Designing a minibinder against a Rhodothermaceae T9SS type A sorting domain-containing protein

The target is a T9SS type A sorting domain-containing protein from a Rhodothermaceae bacterium, possibly just one domain of it: MRGARTSIQRDPAEIPNGFTLSQNYPNPFNPQTKIEFEMKDGGFAKLKVYDVLGREVATLVDEHLAAGKYTATFNAANTLASGTYVYQLEVAGHRLSGKMMLVK

The starting design is a minibinder of 93 residues: DDDLDFRLDLFELMRDNVDEFADMIERRMKKRGASKDDLKRLRRKRRNFEEDAEEILEEFEEARDDDDDLVRRAHEILQDATREFIRFYLKYR

In silico complex, binder last:
Amino acid sequence: MRGARTSIQRDPAEIPNGFTLSQNYPNPFNPQTKIEFEMKDGGFAKLKVYDVLGREVATLVDEHLAAGKYTATFNAANTLASGTYVYQLEVAGHRLSGKMMLVK
Amino acid sequence: DDDLDFRLDLFELMRDNVDEFADMIERRMKKRGASKDDLKRLRRKRRNFEEDAEEILEEFEEARDDDDDLVRRAHEILQDATREFIRFYLKYR
Repeated sequence: MRGARTSIQRDPAEIPNGFTLSQNYPNPFNPQTKIEFEMKDGGFAKLKVYDVLGREVATLVDEHLAAGKYTATFNAANTLASGTYVYQLEVAGHRLSGKMMLVK
Repeated sequence: DDDLDFRLDLFELMRDNVDEFADMIERRMKKRGASKDDLKRLRRKRRNFEEDAEEILEEFEEARDDDDDLVRRAHEILQDATREFIRFYLKYR
């Protein structure tokens, strides 16, 4: 069975106290940035990026994850304009949002 | 309306992001010795954006349902301001 490939990394040495979503780094970014998040419990996680029109321009995470600390990598497609973007984590009934600036 | 609430929340996040970006740019310009004229131009553009954004927020509060024109104008205000601030960012990089 082929396992899911993901752009995320897990830090197994750390057990988080809660669900968190960190500011991306670098910010502003071009074209790559990293987004850290924490899950105190396992669950289905969705991490998505939206443009100013509310259109989903990327899905970074859409899978079941164990409890842990994660880093997702976002690579903006060449077709994305410089500007403001929102990333949103949905997990275990929580919705957490962050904002980032693409400057080409 | 749930769609309208989502768009309002999104606009507020985007407005805050543009504001924070402009603030960082202004601090960098001061540190890099930007001319008084450039600082005045940036501050005027920041004020104009804040006024435009406040008007949009008031319209969101009065909106009922689907208002594609409001969303389009909100997008234009964000994009126009961002383009102007990126010019300053790149000049004083």

The site is a surface of strands and adjoining loops, which the binder meets with helices 1 and 3. In helix 1, L10, L13 and M14 gather around target V86, N17 hydrogen-bonds to target T84 and the M100 backbone, E20 pairs with target K99, and F21 covers target P28, M101 and V103. Helix 3 runs from H75, on target V52 and L53, to Y89, on target P28 and V103. All structures and outcomes here are computed, not measured in an assay.

1. Annotation for F6K+M14L: predicted to reduce affinity relative to the start. In helix 1, F6 lays its ring against target Y50, whereas lysine finds no lasting partner. L14 keeps methionine's contacts with target V52, T84, Y85 and V86 but misses D51. Either loss of packing could be responsible, and the start remains the best design so far.

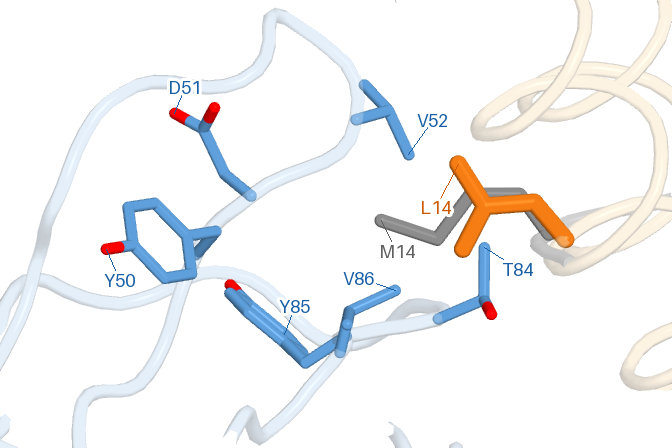
M14L among target D51, V52, T84, Y85 and V86, with the old side chain in gray, the new one in orange and target residues in blue. Dashes in these pictures mark polar contacts in a single prediction; the text goes by what most predictions agree on, which may be fewer bonds.

2. Under F6Y+F21L, the interface is predicted to become much weaker. Before the changes, these helix 1 rings rest on target Y50 (F6) and on target P28, M101 and V103 (F21). The mutant cannot be placed reliably on the target, so its contacts are unknown. Leucine may be too small for that nonpolar patch, or tyrosine's hydroxyl may fit poorly.

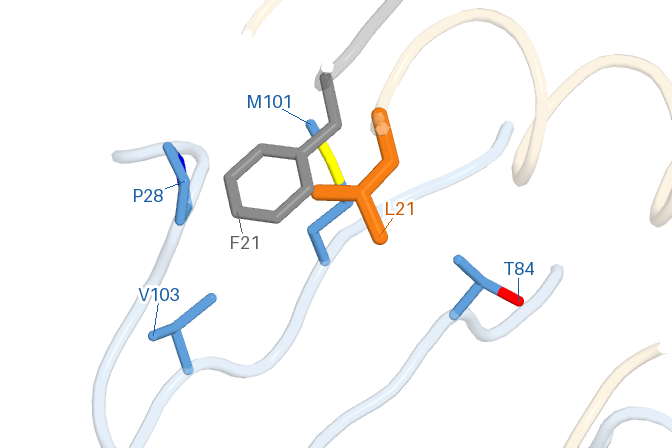
F21L beside target P28, M101 and V103.

3. Entry for N17F: relative to the best design so far, predicted binding deteriorates sharply. The asparagine amide in helix 1 hydrogen-bonds to target T84 and the M100 backbone. Phenylalanine lies against target T84, K99, M100 and M101 but cannot make those bonds, and binder F6, L13 and D16 lose contacts too. Nonpolar bulk appears to be a poor substitute for a well-placed polar group.

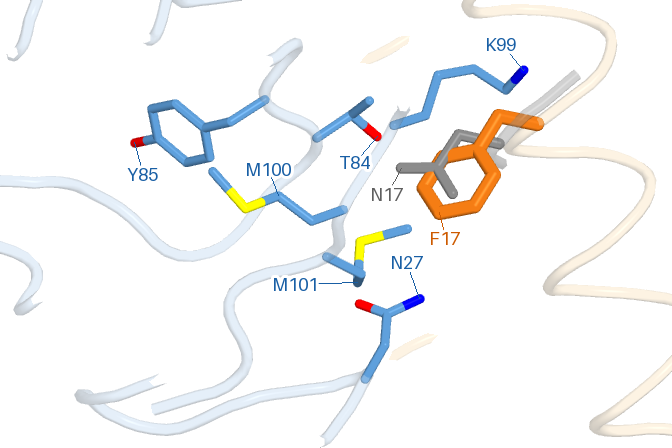
N17F with target T84, K99, M100 and M101.

4. Annotation for L10K+M24I: strongly affinity-reducing in the prediction. In helix 1, L10 sits against target V86, while K10 only grazes target Y50 and G54. Farther along, I24 retains little of methionine's contact with target P28. A charge probably suits the valine surface poorly, but packing thins at both positions and the blame cannot be divided.

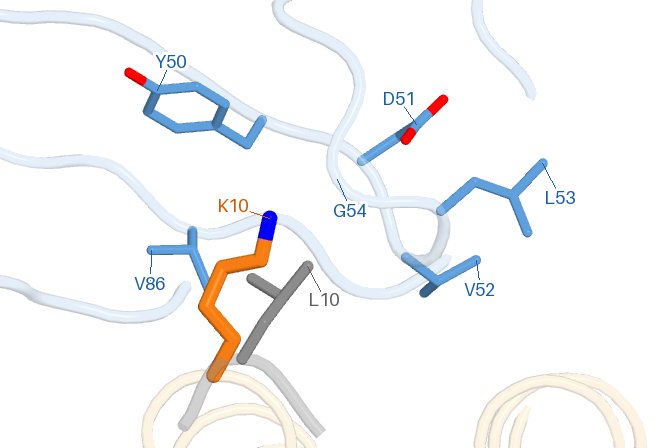
L10K near target Y50, G54 and V86.

5. Under L13A, the modelled interface becomes weaker. Leucine reaches from helix 1 to target V86, whereas alanine's methyl group only brushes V86 and K99. Since this change stands alone, it suggests that position 13 needs enough nonpolar length to cover the strand.

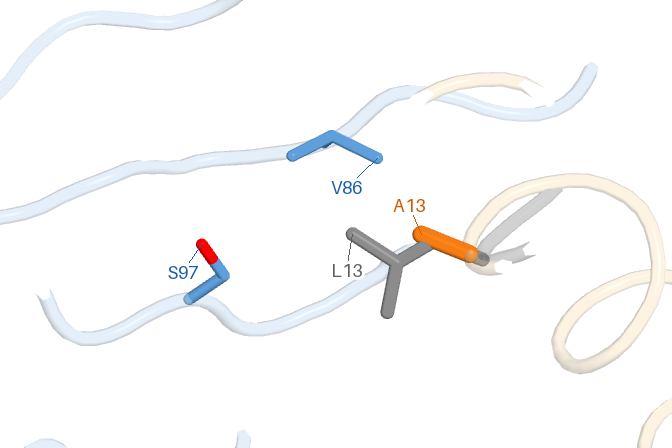
L13A facing target V86 and S97.

6. Entry for F6L+E20D: predicted binding deteriorates. Leucine gives up the ring contact with target Y50 and merely skims target R95. The shorter acid at binder position 20 still forms the salt bridge to target K99. Lost aromatic packing is thus the likelier cause, although neither change is tested alone.

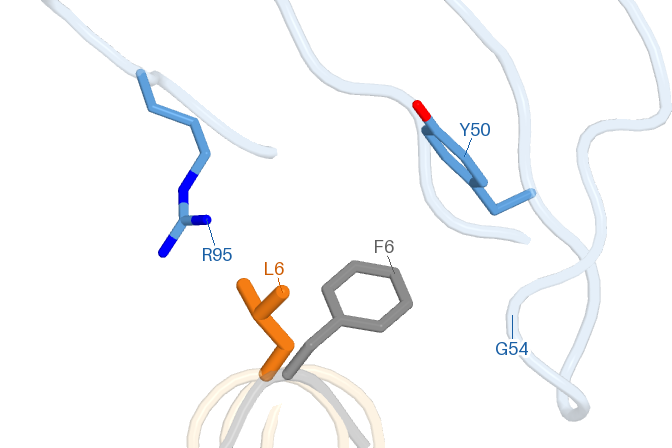
F6L with target Y50, G54 and R95.

7. Annotation for N17F+H75Y: predicted to reduce affinity greatly. In helix 3, tyrosine covers target V52 and L53 as histidine does. F17 again forfeits the hydrogen bonds to target T84 and M100, while binder D16 and E20 lose hold of target K99 and binder V18 leaves target T84. Given mutant 3, N17F is probably enough to explain the drop.

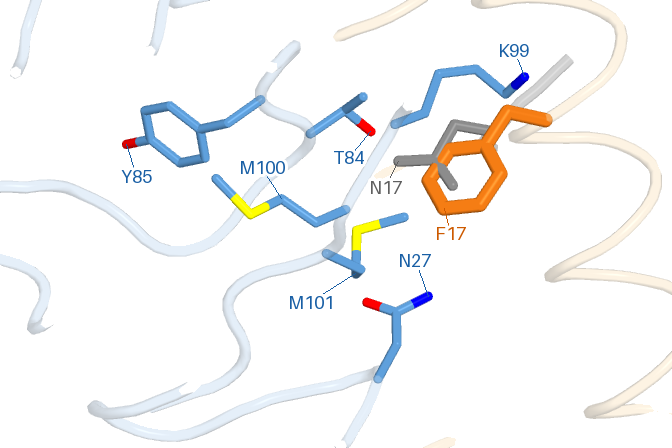
N17F, as part of N17F+H75Y, among target T84, K99, M100 and M101.

8. Under D9E+H75K, the interface is predicted to become stronger. D9 in helix 1 has no stable partner, but glutamate, longer by a methylene, forms a salt bridge with target R95. In helix 3, K75 keeps the contacts with target V52 and L53, presumably through its aliphatic stem. The salt bridge is the visible gain, yet either change may supply the benefit. Both are carried forward in the new best design so far.

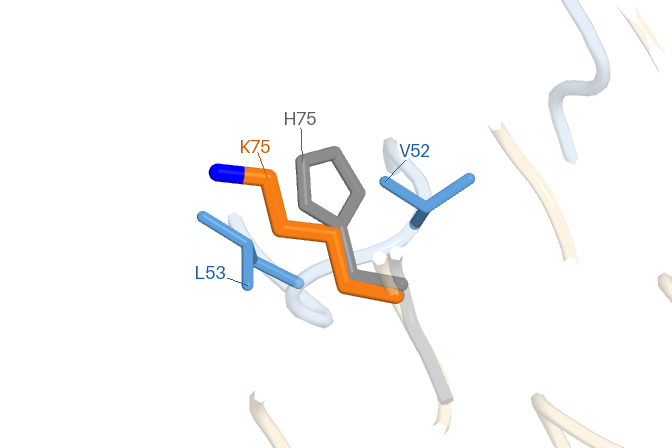
H75K against target V52 and L53.

9. Entry for E76D+T82S: relative to mutant 8, predicted binding improves. Both changes lie in helix 3, and neither acid at position 76 holds a target contact. T82 rests on target G83 and M101, while the smaller serine only grazes G83 and T84. Elsewhere, binder L10 gains target Y50 and binder L90 gains target V103. The local contacts do not explain the result, though removing a methyl group may let the helices settle differently. This mutant becomes the best design so far.

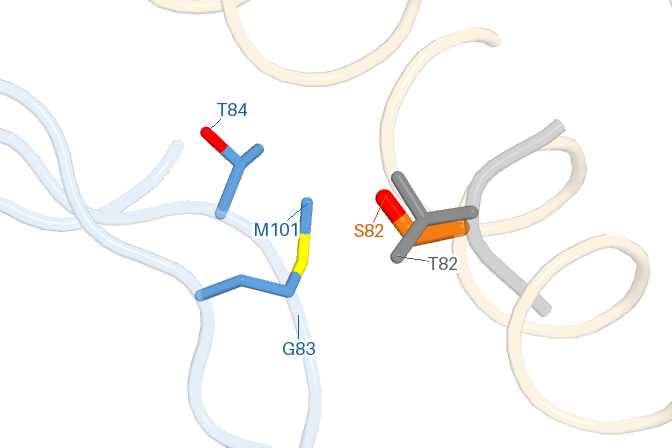
T82S beside target G83, T84 and M101.

10. Annotation for M14H: predicted to enhance affinity. Methionine in helix 1 lies among target D51, V52, T84, Y85 and V86. Histidine keeps all these neighbours and adds hydrogen bonds to the D51 backbone and to T84. Binder E9 also gains a hydrogen bond to target Q88. The imidazole seems to fill the space while satisfying polar groups that methionine leaves unpaired. M14H joins the best design so far.

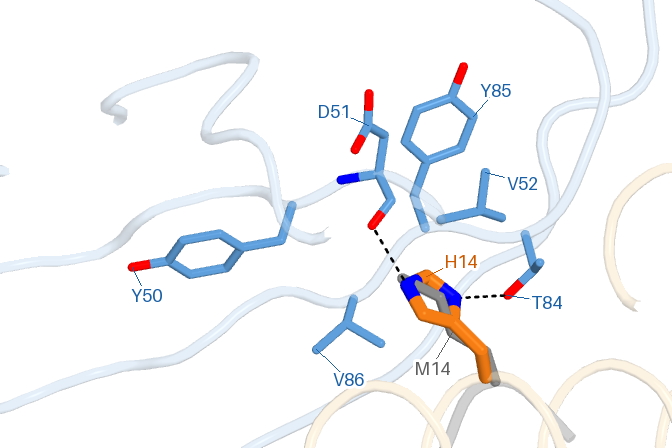
M14H surrounded by target D51, V52, T84, Y85 and V86.

11. Under E20Y+Y89W, the computed interface becomes weaker than that of mutant 10. Tyrosine at position 20 removes the salt bridge to target K99 and puts no lasting contact in its place. In helix 3, Y89 spans target P28 and V103, whereas the larger tryptophan keeps only P28. Lost charge pairing and poorer ring fit may both contribute.

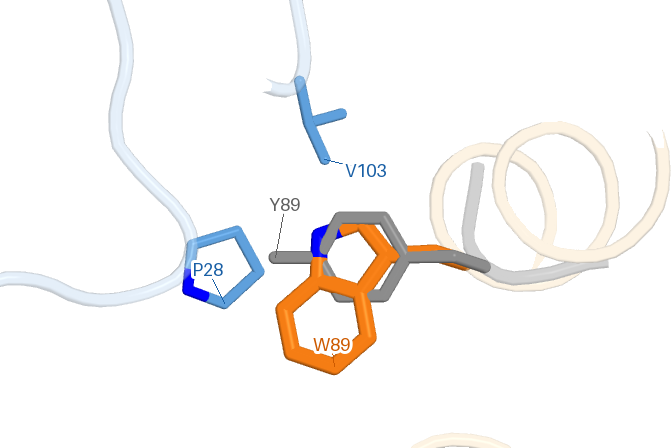
Y89W next to target P28 and V103.

12. Entry for D3Y+N17K: predicted binding deteriorates. Position 3, at the start of helix 1, makes no persistent target contact with either side chain. K17 lies along target T84, K99, M100 and M101 without asparagine's hydrogen bonds, and it brings a positive charge near K99. This probably outweighs a new salt bridge between binder D16 and target K99.

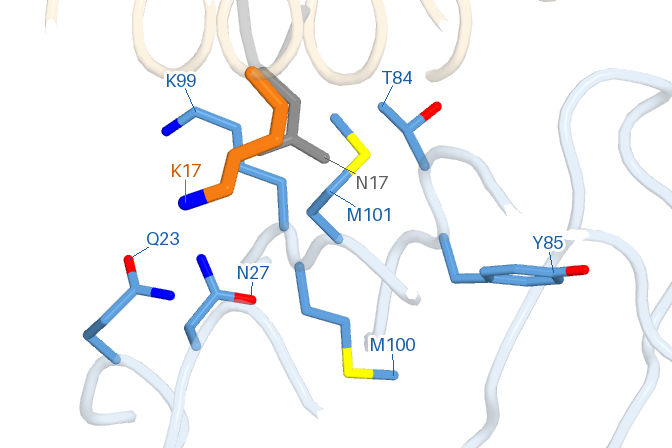
N17K with target T84, K99, M100 and M101.

13. Annotation for L10P: expected to reduce affinity. In the best design so far, L10 covers target Y50, G54 and V86, and proline holds none of them. Nearby, binder F6 leaves target Y50, and binder R7 and E9 lose their hydrogen bonds to the target's L53 backbone and Q88, respectively. Proline lacks a backbone NH, so these wider losses may reflect a distortion of helix 1.

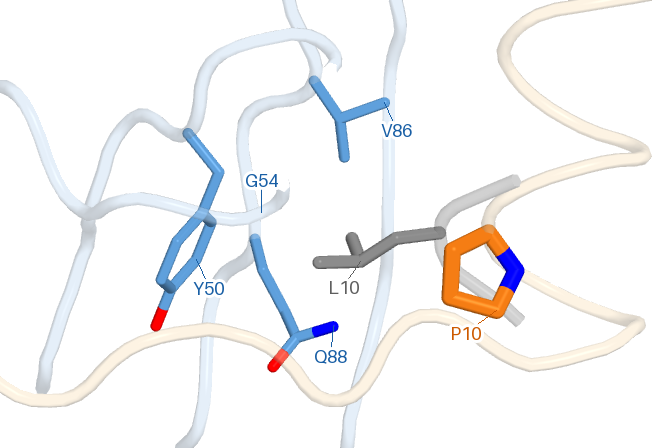
L10P near target Y50, G54, V86 and Q88.

14. Under V18F+L90I, the interface is predicted to become much weaker. V18 in helix 1 touches target T84, and phenylalanine extends to M101 as well. In helix 3, I90 keeps leucine's contact with target V103. However, binder H14 loses its packing against target D51, and binder Q79 leaves target V52. The large ring may crowd the interface, though its effect is not isolated.

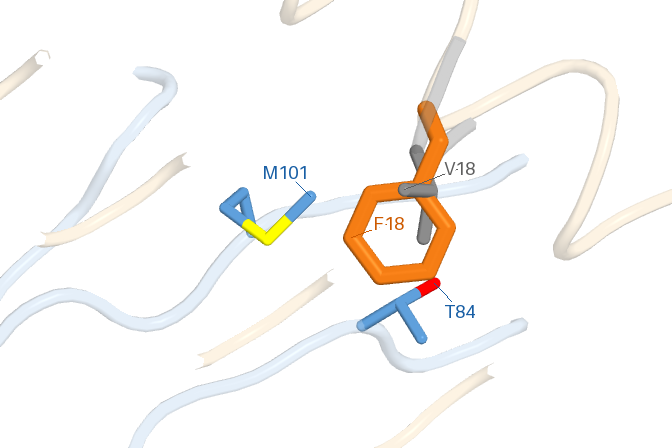
V18F against target T84 and M101.

15. Entry for N17F, now made on mutant 10: predicted binding deteriorates sharply. The ring contacts target K99, M100 and M101, but the hydrogen bonds to T84 and the M100 backbone disappear. Binder E9 also loses target Q88, and binder D16 loses target K99. The changes accumulated elsewhere apparently do not make asparagine dispensable.

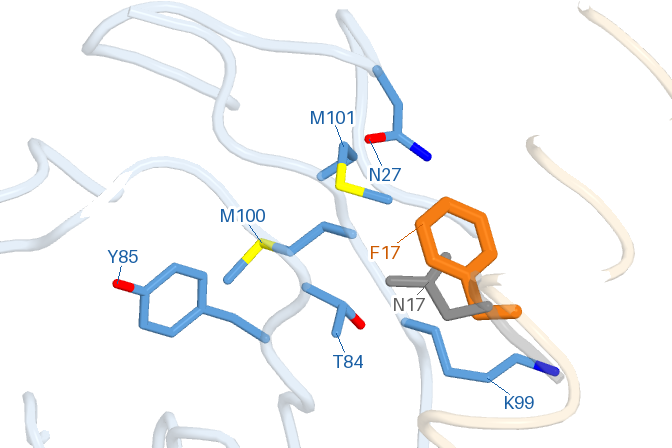
N17F, made on mutant 10, beside target T84, K99, M100 and M101.

16. Annotation for E9D+L10H: predicted to be roughly affinity-neutral. Shortening E9 removes its links to target Q88 and R95. H10 keeps leucine's packing on target Y50 and V86, drops G54 and makes its own hydrogen bond to Q88. Binder R7 loses its bond to target L53, and binder H14 its packing against target D51. The new hydrogen bond may offset some of these losses. Mutant 10 stays the best design so far.

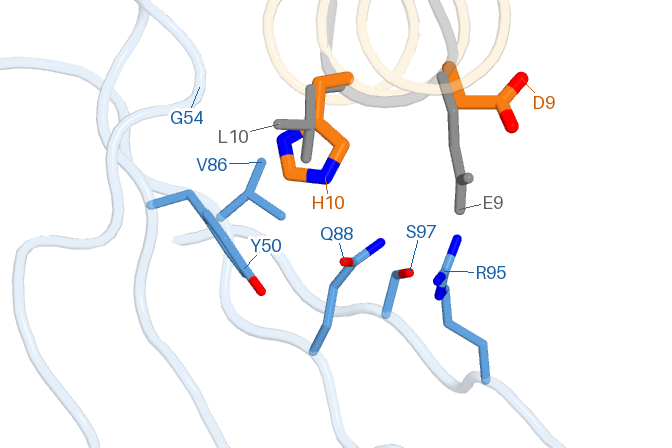
E9D+L10H with target Y50, V86, Q88 and R95.

17. Under E9D+V71S, the modelled interface becomes neither clearly stronger nor clearly weaker. Position 71 in helix 3 only skims target L53, whether as valine or as serine. D9 again loses target Q88 and R95, and binder R7 loses its bond to the target L53 backbone. No new contact compensates, which suggests that these polar links add little here and cautions against crediting mutant 8 to D9E alone. Neither change is kept.

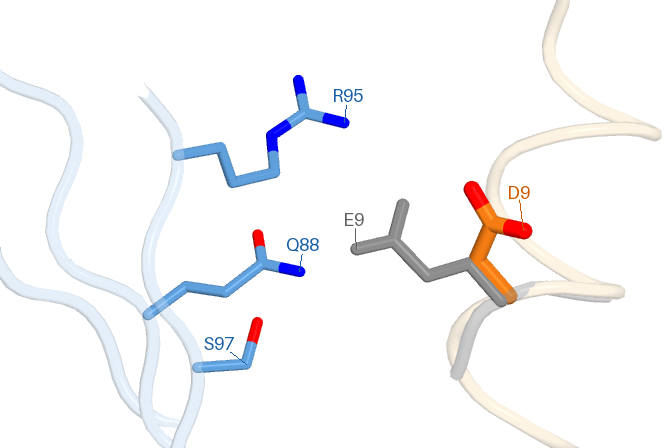
E9D facing target Q88, R95 and S97.

The best design overall is mutant 10, which carries D9E+M14H+H75K+E76D+T82S and is predicted to bind far better than the start, with a confidently modelled interface: DDDLDFRLELFELHRDNVDEFADMIERRMKKRGASKDDLKRLRRKRRNFEEDAEEILEEFEEARDDDDDLVRRAKDILQDASREFIRFYLKYR

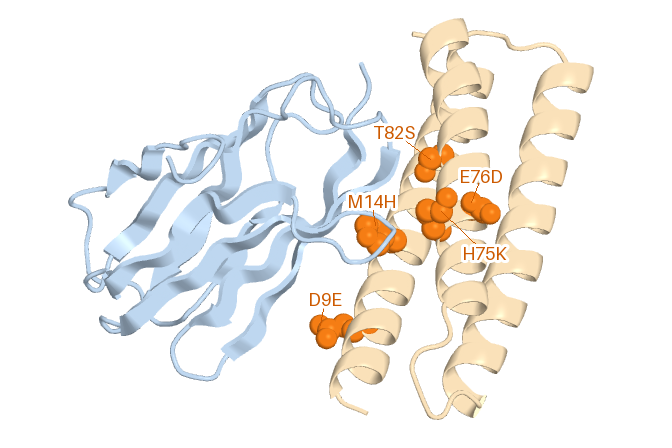
The whole final complex, with the target in pale blue, the binder in pale orange and the side chains changed by D9E+M14H+H75K+E76D+T82S as orange spheres.

For this target, the predictions favor a binder with hydrogen bonds at the centre of the interface and nonpolar packing around them. Histidine at position 14 and asparagine at 17 each bond to target T84 and to nearby target backbone, and both are supported by single changes. Around target V86, the predictions favor leucine at 13 and a side chain at 10 that keeps the packing, either leucine or, alongside E9D, histidine.

Evidence from paired changes is less certain. It favors binder F6 on target Y50, F21 and Y89 around target P28, an acid at 20 opposite target K99, and a compact valine at 18. Binder K75, D76 and S82 all arrive in favorable pairs, while position 9 seems to accept either acid.

The predictions argue against phenylalanine at 17, proline at 10 and alanine at 13, and more tentatively against lysine at 6, 10 or 17 and a large ring at 18. Greater bulk alone does not appear to help, least of all when it replaces a well-placed hydrogen-bonding group.